# Fitting a nanobody to a DUF4440 protein from Kurthia

A binding site that mixes aromatic rings, charged side chains and exposed backbone poses a chemical problem: a partner must cover the nonpolar surface while replacing the hydrogen bonds that polar groups make with water. The target here, a DUF4440 domain-containing protein from Kurthia, presents such a site across helices, strands and loops.

Target sequence: MMQIYDLEMRLQDYVYDEFDQMMDEDFIEFGTIGTQYTKQDQLNAIGKESPPTERFFRVEDYEERFVDESVILVTYKTTNILTKQQALRSSIWRKKEKDWKLFFHQGTLIK

Starting nanobody (VHH): DVQLQASGGGSVQAGGSLRLSCVASQNLDEFISLGWYRQVPGSQRERVALIVRARIRYAGSVEGRFTISRDNAKNSIYLQMNNLKPEDSAVYYCRAVGTGDYWGQGTQVTVSS

Structure prediction before any mutation:
Amino acid sequence: MMQIYDLEMRLQDYVYDEFDQMMDEDFIEFGTIGTQYTKQDQLNAIGKESPPTERFFRVEDYEERFVDESVILVTYKTTNILTKQQALRSSIWRKKEKDWKLFFHQGTLIK
Amino acid sequence: DVQLQASGGGSVQAGGSLRLSCVASQNLDEFISLGWYRQVPGSQRERVALIVRARIRYAGSVEGRFTISRDNAKNSIYLQMNNLKPEDSAVYYCRAVGTGDYWGQGTQVTVSS
């Protein structure tokens, strides 16, 4: 019963149009070292000419928890294959009309 | 605020190698993306290589020859350039993007045939 697993995994492709479509206008992210980013910060960093590439995150312990019918909390662990850094991650998705939108993301480094 | 210092450019014959370095004044994890761009006079800057979180992207013209990397302990981003061609001659700029959008001052790469 993983309603938004594919959406959460597609965020790891870092494709401009997909991020723009999937992120809530009010989206915020807390980075792994305490920085805060907006939707516009993400889009500016990705750039519009961003073809698909291989994913360098390994995902483990993925879970979805319905807070209610229109709000899902997602939690998982990532390992960056290039750097070997691990992080615990959480996302909040909200349903707007017929679409799920990413409302919040946070990464926390595992030391 | 954020400062990026690029270095490592120079002159080399075709087929040679160079390694560019870029030192940031802040921890690289403060940025969403880190990249290298290049510019030939009279043209717009083109993206050469980009790290976006755990993704690495290359321009098609450099794929297989260039490698971007980072060293968080040194706040440094690198571009290893192998099998250089005359068309790789340009000023190379590093870029870091997070809450702000920051560029290094550039380092000249010249490849002679």

Residues are numbered sequentially along each chain, not by an antibody scheme. All structures and binding outcomes here are computed, with no affinity measurement behind them.

Initially, the binder's CDR1 loop lies against target Ile33, Tyr37 and the helix carrying Ala45. CDR2 meets target Tyr14 and the segment around Phe56, while CDR3 touches target Tyr37, Asn44 and Ala45. Each step mutates the baseline, meaning the best design so far, and is compared with it.

## Step 1: R57W

Predicted engagement of the target intensifies with R57W. In CDR2, binder Arg57 hydrogen-bonds to the backbone of target Asp13 and Tyr14. Tryptophan instead bonds to the backbone of target Ser50 and rests against Pro52. Aromatic rings pair well with proline, which may explain the gain. R57W enters the baseline.

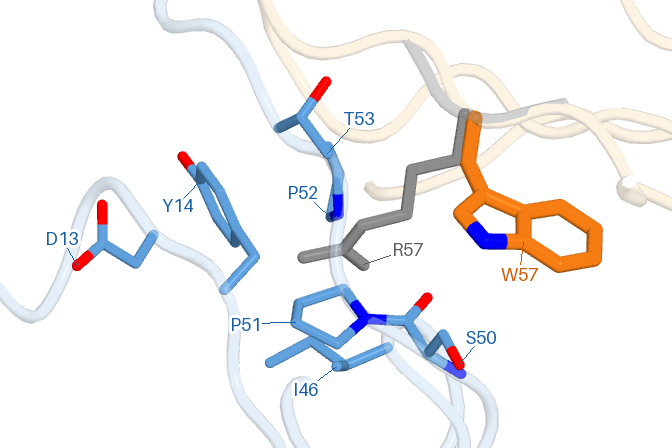
R57W near target Tyr14, Ser50 and Pro52, with the old side chain gray, the new one orange and target residues blue. These views use one predicted model apiece and draw its polar contacts as dashes; a bond that most other predictions lack is treated as absent in the text.

## Step 2: G98V

G98V renders the binder far less sticky toward the target in the prediction. Gly98 of CDR3 only grazes target Tyr37 and Asp41, and the valine variant cannot be placed reliably on the target. The loop may need the small size or backbone freedom of glycine, which is retained.

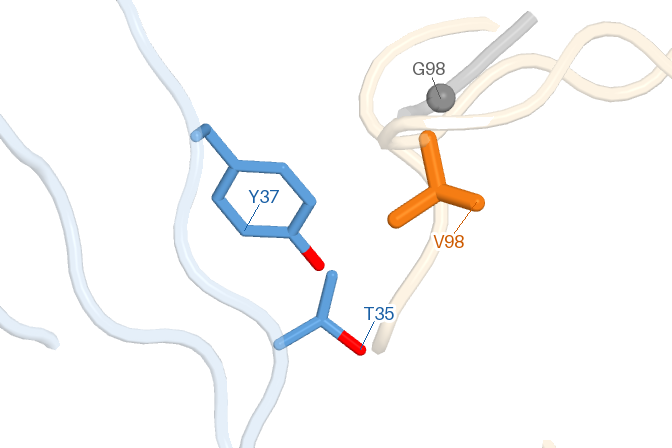
G98V beside target Thr35 and Tyr37.

## Step 3: V97Y

Given V97Y, computed binding drops sharply. Val97 of CDR3 sits against target Asn44 and Ala45. Tyrosine keeps both contacts, reaches target Asp41 and hydrogen-bonds to Asn44, but binder Trp57 loses its contact with target Pro52. A large ring against this helix may shift the whole binder, so that local gains carry a distant cost. Valine stays.

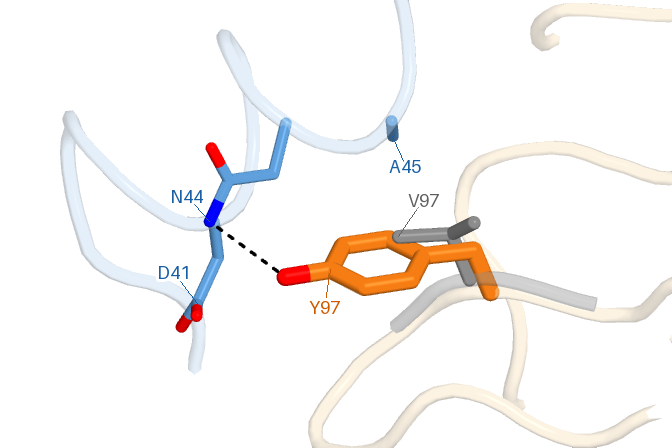
V97Y with target Asp41, Asn44 and Ala45.

## Step 4: R53V

The R53V variant is expected to bind about as well as the baseline. Arg53 of CDR2 lies against target Tyr14 and forms a salt bridge with Glu29. Valine gives up the bridge, keeps the tyrosine contact, touches target Phe57 and makes a backbone hydrogen bond to target Asn80. These exchanges appear to cancel, and the mutation is not carried forward.

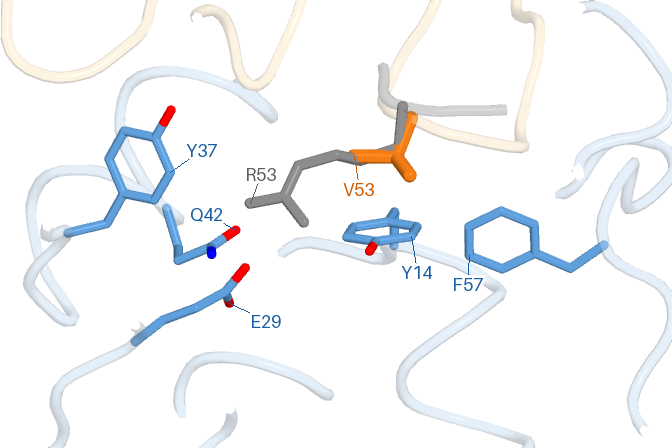
R53V among target Tyr14, Glu29 and Phe57.

## Step 5: E30R+R55T

Modelled engagement strengthens with E30R+R55T. In CDR1, Arg30 preserves the glutamate's contact with target Ile33 and its backbone hydrogen bond to Tyr37, and adds packing against Thr35.

In CDR2, binder Arg55 has a salt bridge to target Asp13 but also lies near the target's own Arg55. Threonine removes both the attraction and the repulsion, keeping a smaller footprint on target Gln12, Tyr14 and Pro52. Binder Ile56 gains a backbone hydrogen bond with target Glu54, and binder Ala54 meets target Asn80. Relief of repulsion may help, but neither mutation is tested alone. Both join the baseline.

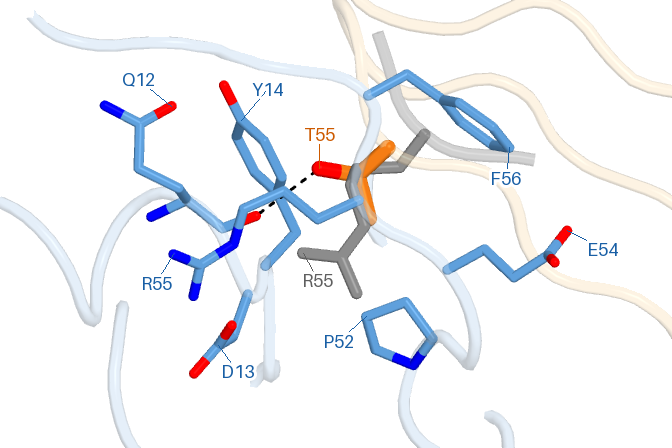
R55T near target Gln12, Asp13, Tyr14, Pro52 and Arg55.

## Step 6: F31M+A54V

F31M+A54V is predicted to make the binder much less sticky. At position 31 of CDR1, methionine brushes target Tyr37 as lightly as phenylalanine does. In CDR2, Val54 repeats alanine's backbone pairing with target Phe56 and its packing against Phe57 and Asn80. The losses lie elsewhere: binder Asn27 leaves target Ile33, and binder Asp29 loses its hydrogen bond to target Gln85. The pair is discarded without showing which mutation is responsible.

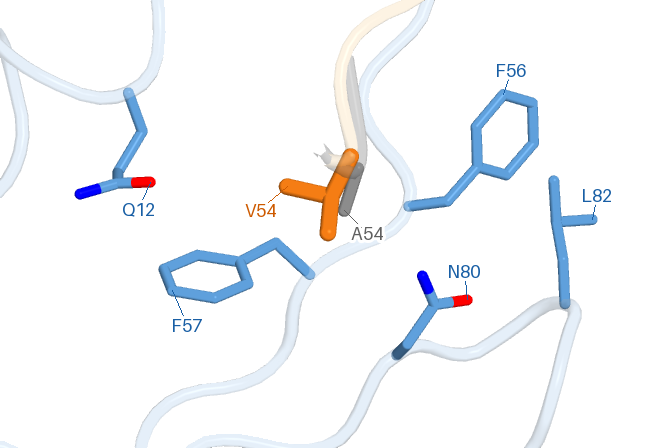
A54V beside target Phe56, Phe57 and Asn80.

## Step 7: F31I

With F31I, predicted binding falls steeply. Either side chain makes only marginal contact with target Tyr37, yet binder Asn27 and Asp29 lose the same contacts as in step 6. This recurrence suggests that binder Phe31 supports the shape of CDR1, and so matters despite contributing little surface to the interface. Phenylalanine is kept.

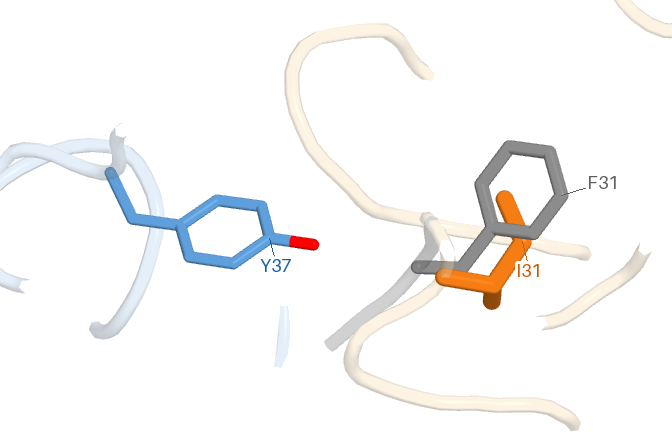
F31I with target Tyr37.

## Step 8: S33F

The S33F variant is computed to bind far worse. Ser33 of CDR1 nestles against target Ala45 and hydrogen-bonds to its backbone. Phenylalanine has no hydroxyl and probably lacks room here, although the variant yields no dependable bound structure to confirm this. The baseline keeps serine.

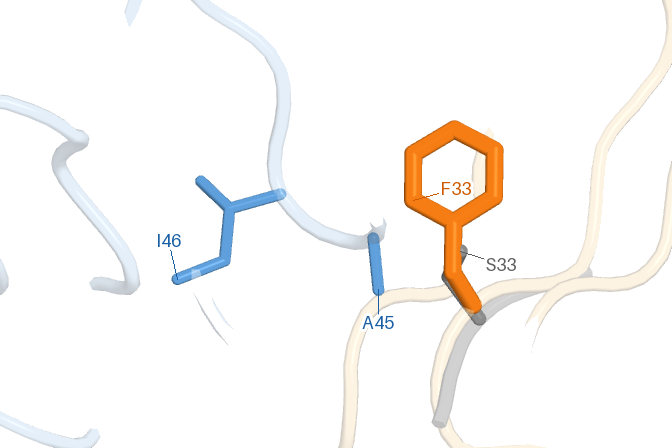
S33F, laid onto the earlier design's pose, near target Ala45 and Ile46.

## Step 9: V52L

Predicted engagement intensifies greatly with V52L. Val52 of CDR2 touches target Tyr14, whereas leucine, one carbon longer, spans both Tyr14 and Ile46. It plausibly fills a nonpolar gap between them. Nearby, binder Trp57 gains another hydrogen bond to target Ser50, and binder Thr55 trades its bond to target Gln12 for packing against target Arg55. V52L is carried forward.

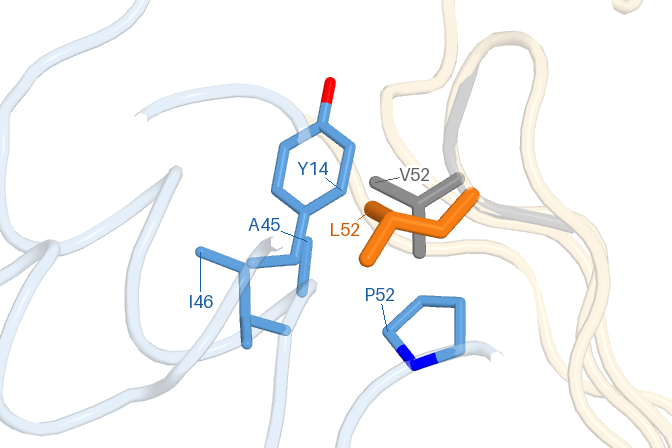
V52L among target Tyr14, Ala45, Ile46 and Pro52.

## Step 10: L52F

L52F leaves the modelled binder far less sticky. Phenylalanine retains leucine's contacts with target Tyr14 and Ile46 and adds Ala45. However, binder Asp29 loses its bond to target Gln85, and binder Ala54 exchanges packing against target Asn80 for Phe56. The rigid ring may overfill a space that valine underfills. Leucine remains.

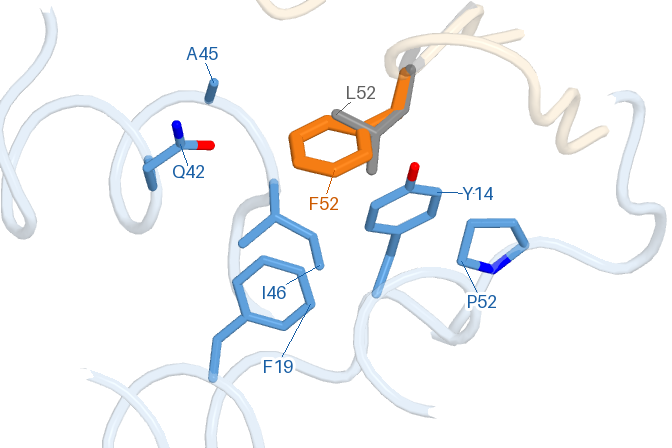
L52F among target Tyr14, Phe19, Ala45 and Ile46.

## Step 11: R53G+I56F

Given R53G+I56F, expected binding drops. Glycine at binder position 53 forfeits the salt bridge to target Glu29, a hydrogen bond to Gln42 and most contact with Tyr14. At binder position 56, phenylalanine behaves much like isoleucine, pairing its backbone with target Thr53 and Glu54 and lying against target Phe56 and Leu82. The lost packing is a plausible cause, since valine is tolerated without the salt bridge in step 4, but the two mutations are not separated. Neither is kept.

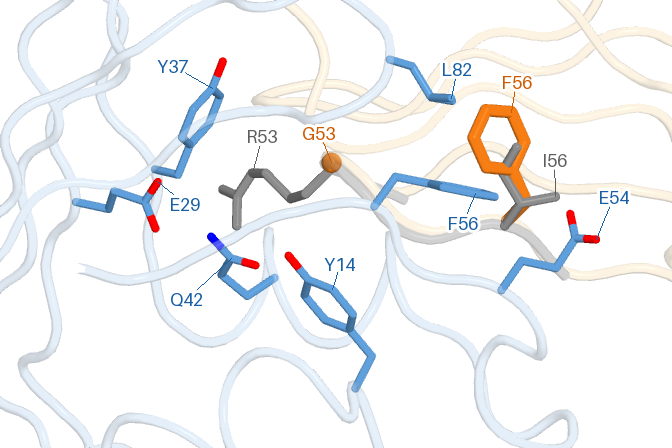
R53G+I56F with target Tyr14, Glu29, Gln42, Phe56 and Leu82.

## Step 12: I32Q

The I32Q variant is predicted to bind much more weakly. Ile32 of CDR1 fits among target Tyr37, Asp41, Gln42 and Ala45. Glutamine hydrogen-bonds to target Gln42 but packs against only Tyr37 and Ala45, and binder contacts with target Asn80, Leu82 and Thr83 disappear. One hydrogen bond seemingly cannot repay the lost packing and the cost of taking an amide out of water. Isoleucine stays.

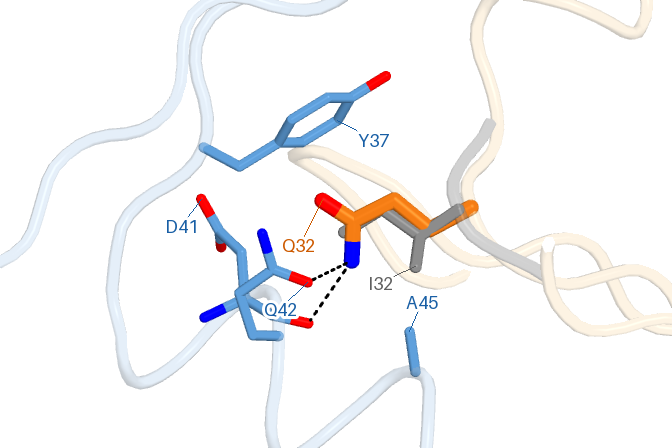
I32Q among target Tyr37, Asp41, Gln42 and Ala45.

## Step 13: T55L+V97I

Computed engagement wanes with T55L+V97I. Binder Leu55 keeps threonine's contacts with target Tyr14, Pro52 and Arg55 and adds Asp13 and Phe57. Binder Ile97, like valine, meets target Asn44 and Ala45. Meanwhile, binder Arg53 switches its hydrogen bond from target Gln42 to Tyr14, and binder Ala54 leaves target Asn80. These mixed changes do not clearly explain the decline, and the baseline stands.

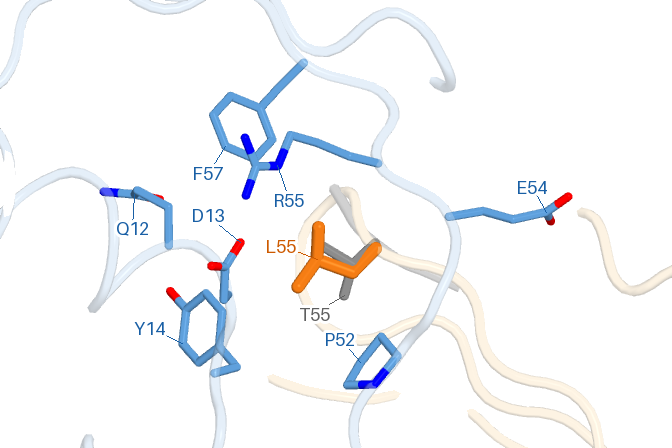
T55L near target Asp13, Tyr14, Pro52, Arg55 and Phe57.

## Step 14: G98H

G98H makes the binder far less sticky in the calculation. Histidine packs against target Tyr37, which glycine only skims, but binder Asp101 loses its hydrogen bond to target Asn44, and contacts with target Asn80 and Thr83 vanish. Together with step 2, this suggests that a bulky side chain here disturbs the seating of CDR3. Glycine is again retained.

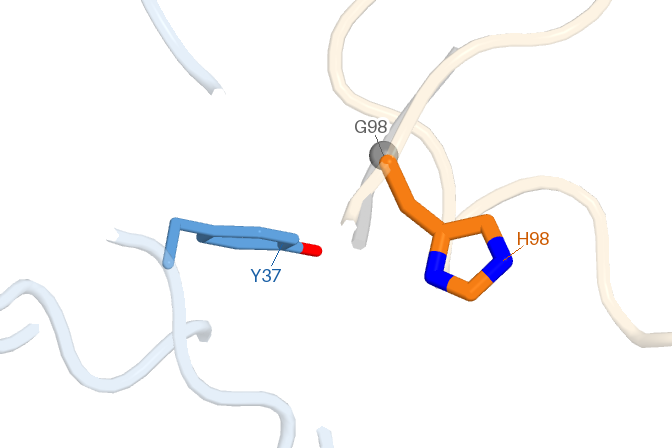
G98H beside target Tyr37.

## Step 15: R30V+T55L

With R30V+T55L, predicted binding drops sharply. Binder Val30 keeps the backbone bond to target Tyr37 and the contact with Thr35, but no longer reaches Ile33. Binder Leu55 again adds contact with target Asp13, and interactions with target Gln85 and Thr83 are lost. Leucine beside a carboxylate may be unfavorable here and in step 13, but T55L is never tested alone. Both mutations are set aside.

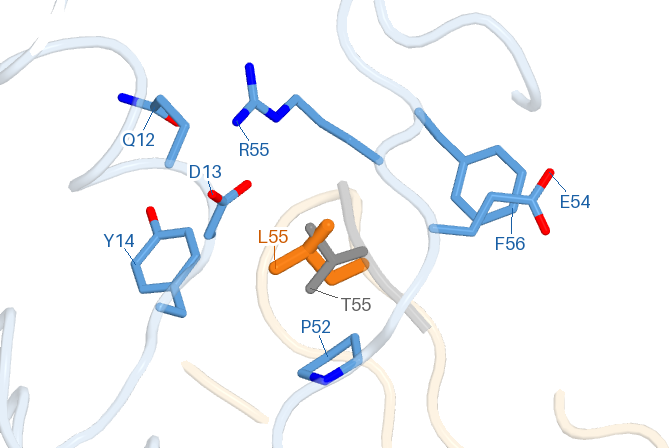
T55L with target Asp13, Tyr14, Pro52 and Arg55.

## Step 16: I32F

The I32F variant is expected to bind far worse. Of isoleucine's target partners, phenylalanine keeps Gln42 and Ala45 but loses Tyr37 and Asp41. Binder Arg53 also loses its bond to target Gln42. Alongside step 12, this implies that the site selects for shape as well as nonpolar character. The baseline is unchanged.

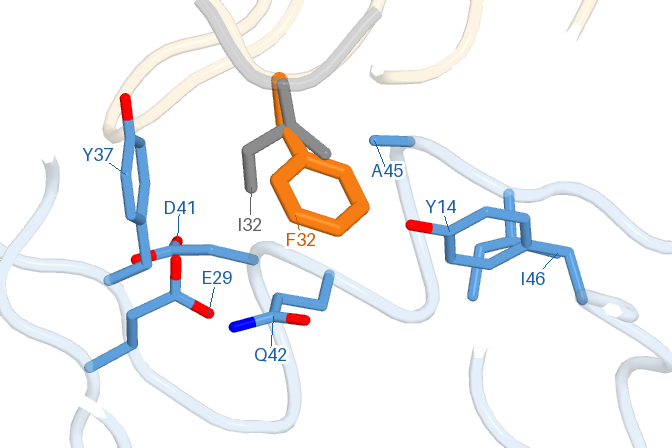
I32F among target Tyr37, Asp41, Gln42 and Ala45.

## What this target wants from a binder

The best design is the baseline reached in step 9, E30R+V52L+R55T+R57W. It is predicted to bind far better than the starting nanobody, and its interface is modelled with confidence.

Final sequence: DVQLQASGGGSVQAGGSLRLSCVASQNLDRFISLGWYRQVPGSQRERVALILRATIWYAGSVEGRFTISRDNAKNSIYLQMNNLKPEDSAVYYCRAVGTGDYWGQGTQVTVSS

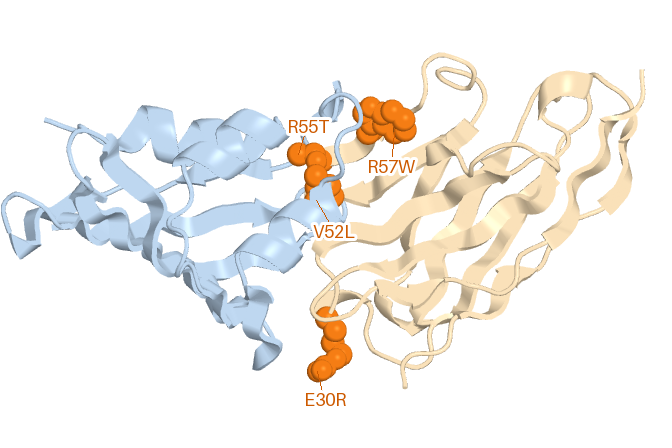
The final complex, with the target pale blue, the binder pale orange and the side chains that differ from the start as orange spheres.

The predictions favor closely fitted nonpolar side chains. In CDR2, these are Leu52, bridging target Tyr14 and Ile46, and Trp57, covering target Pro51 and Pro52 while bonding to Ser50. Binder Ala54 and Ile56 pair with the target's backbone. Binder Arg53 reaches target Glu29, though valine serves about equally where tested, and binder Thr55 is favored in combination with Arg30.

Along the target helix carrying Ala45, the predictions favor compact binder residues: branched, aliphatic Ile32 and Val97, and small, hydrogen-bonding Ser33. Binder Phe31 and Gly98 appear worth preserving despite their slight contact with the target. Polar contacts from framework Arg47 to target Glu49, and from binder Arg95 and Asp101 to target Asn44, add to the modelled interface but are not tested by mutation.

The substitutions to avoid in the binder are aromatic rings at positions 32, 33, 52 and 97, an amide at 32, isoleucine at 31 and added bulk at 98. On this target, the predictions tend to favor a new contact only when the rest of the interface stays seated.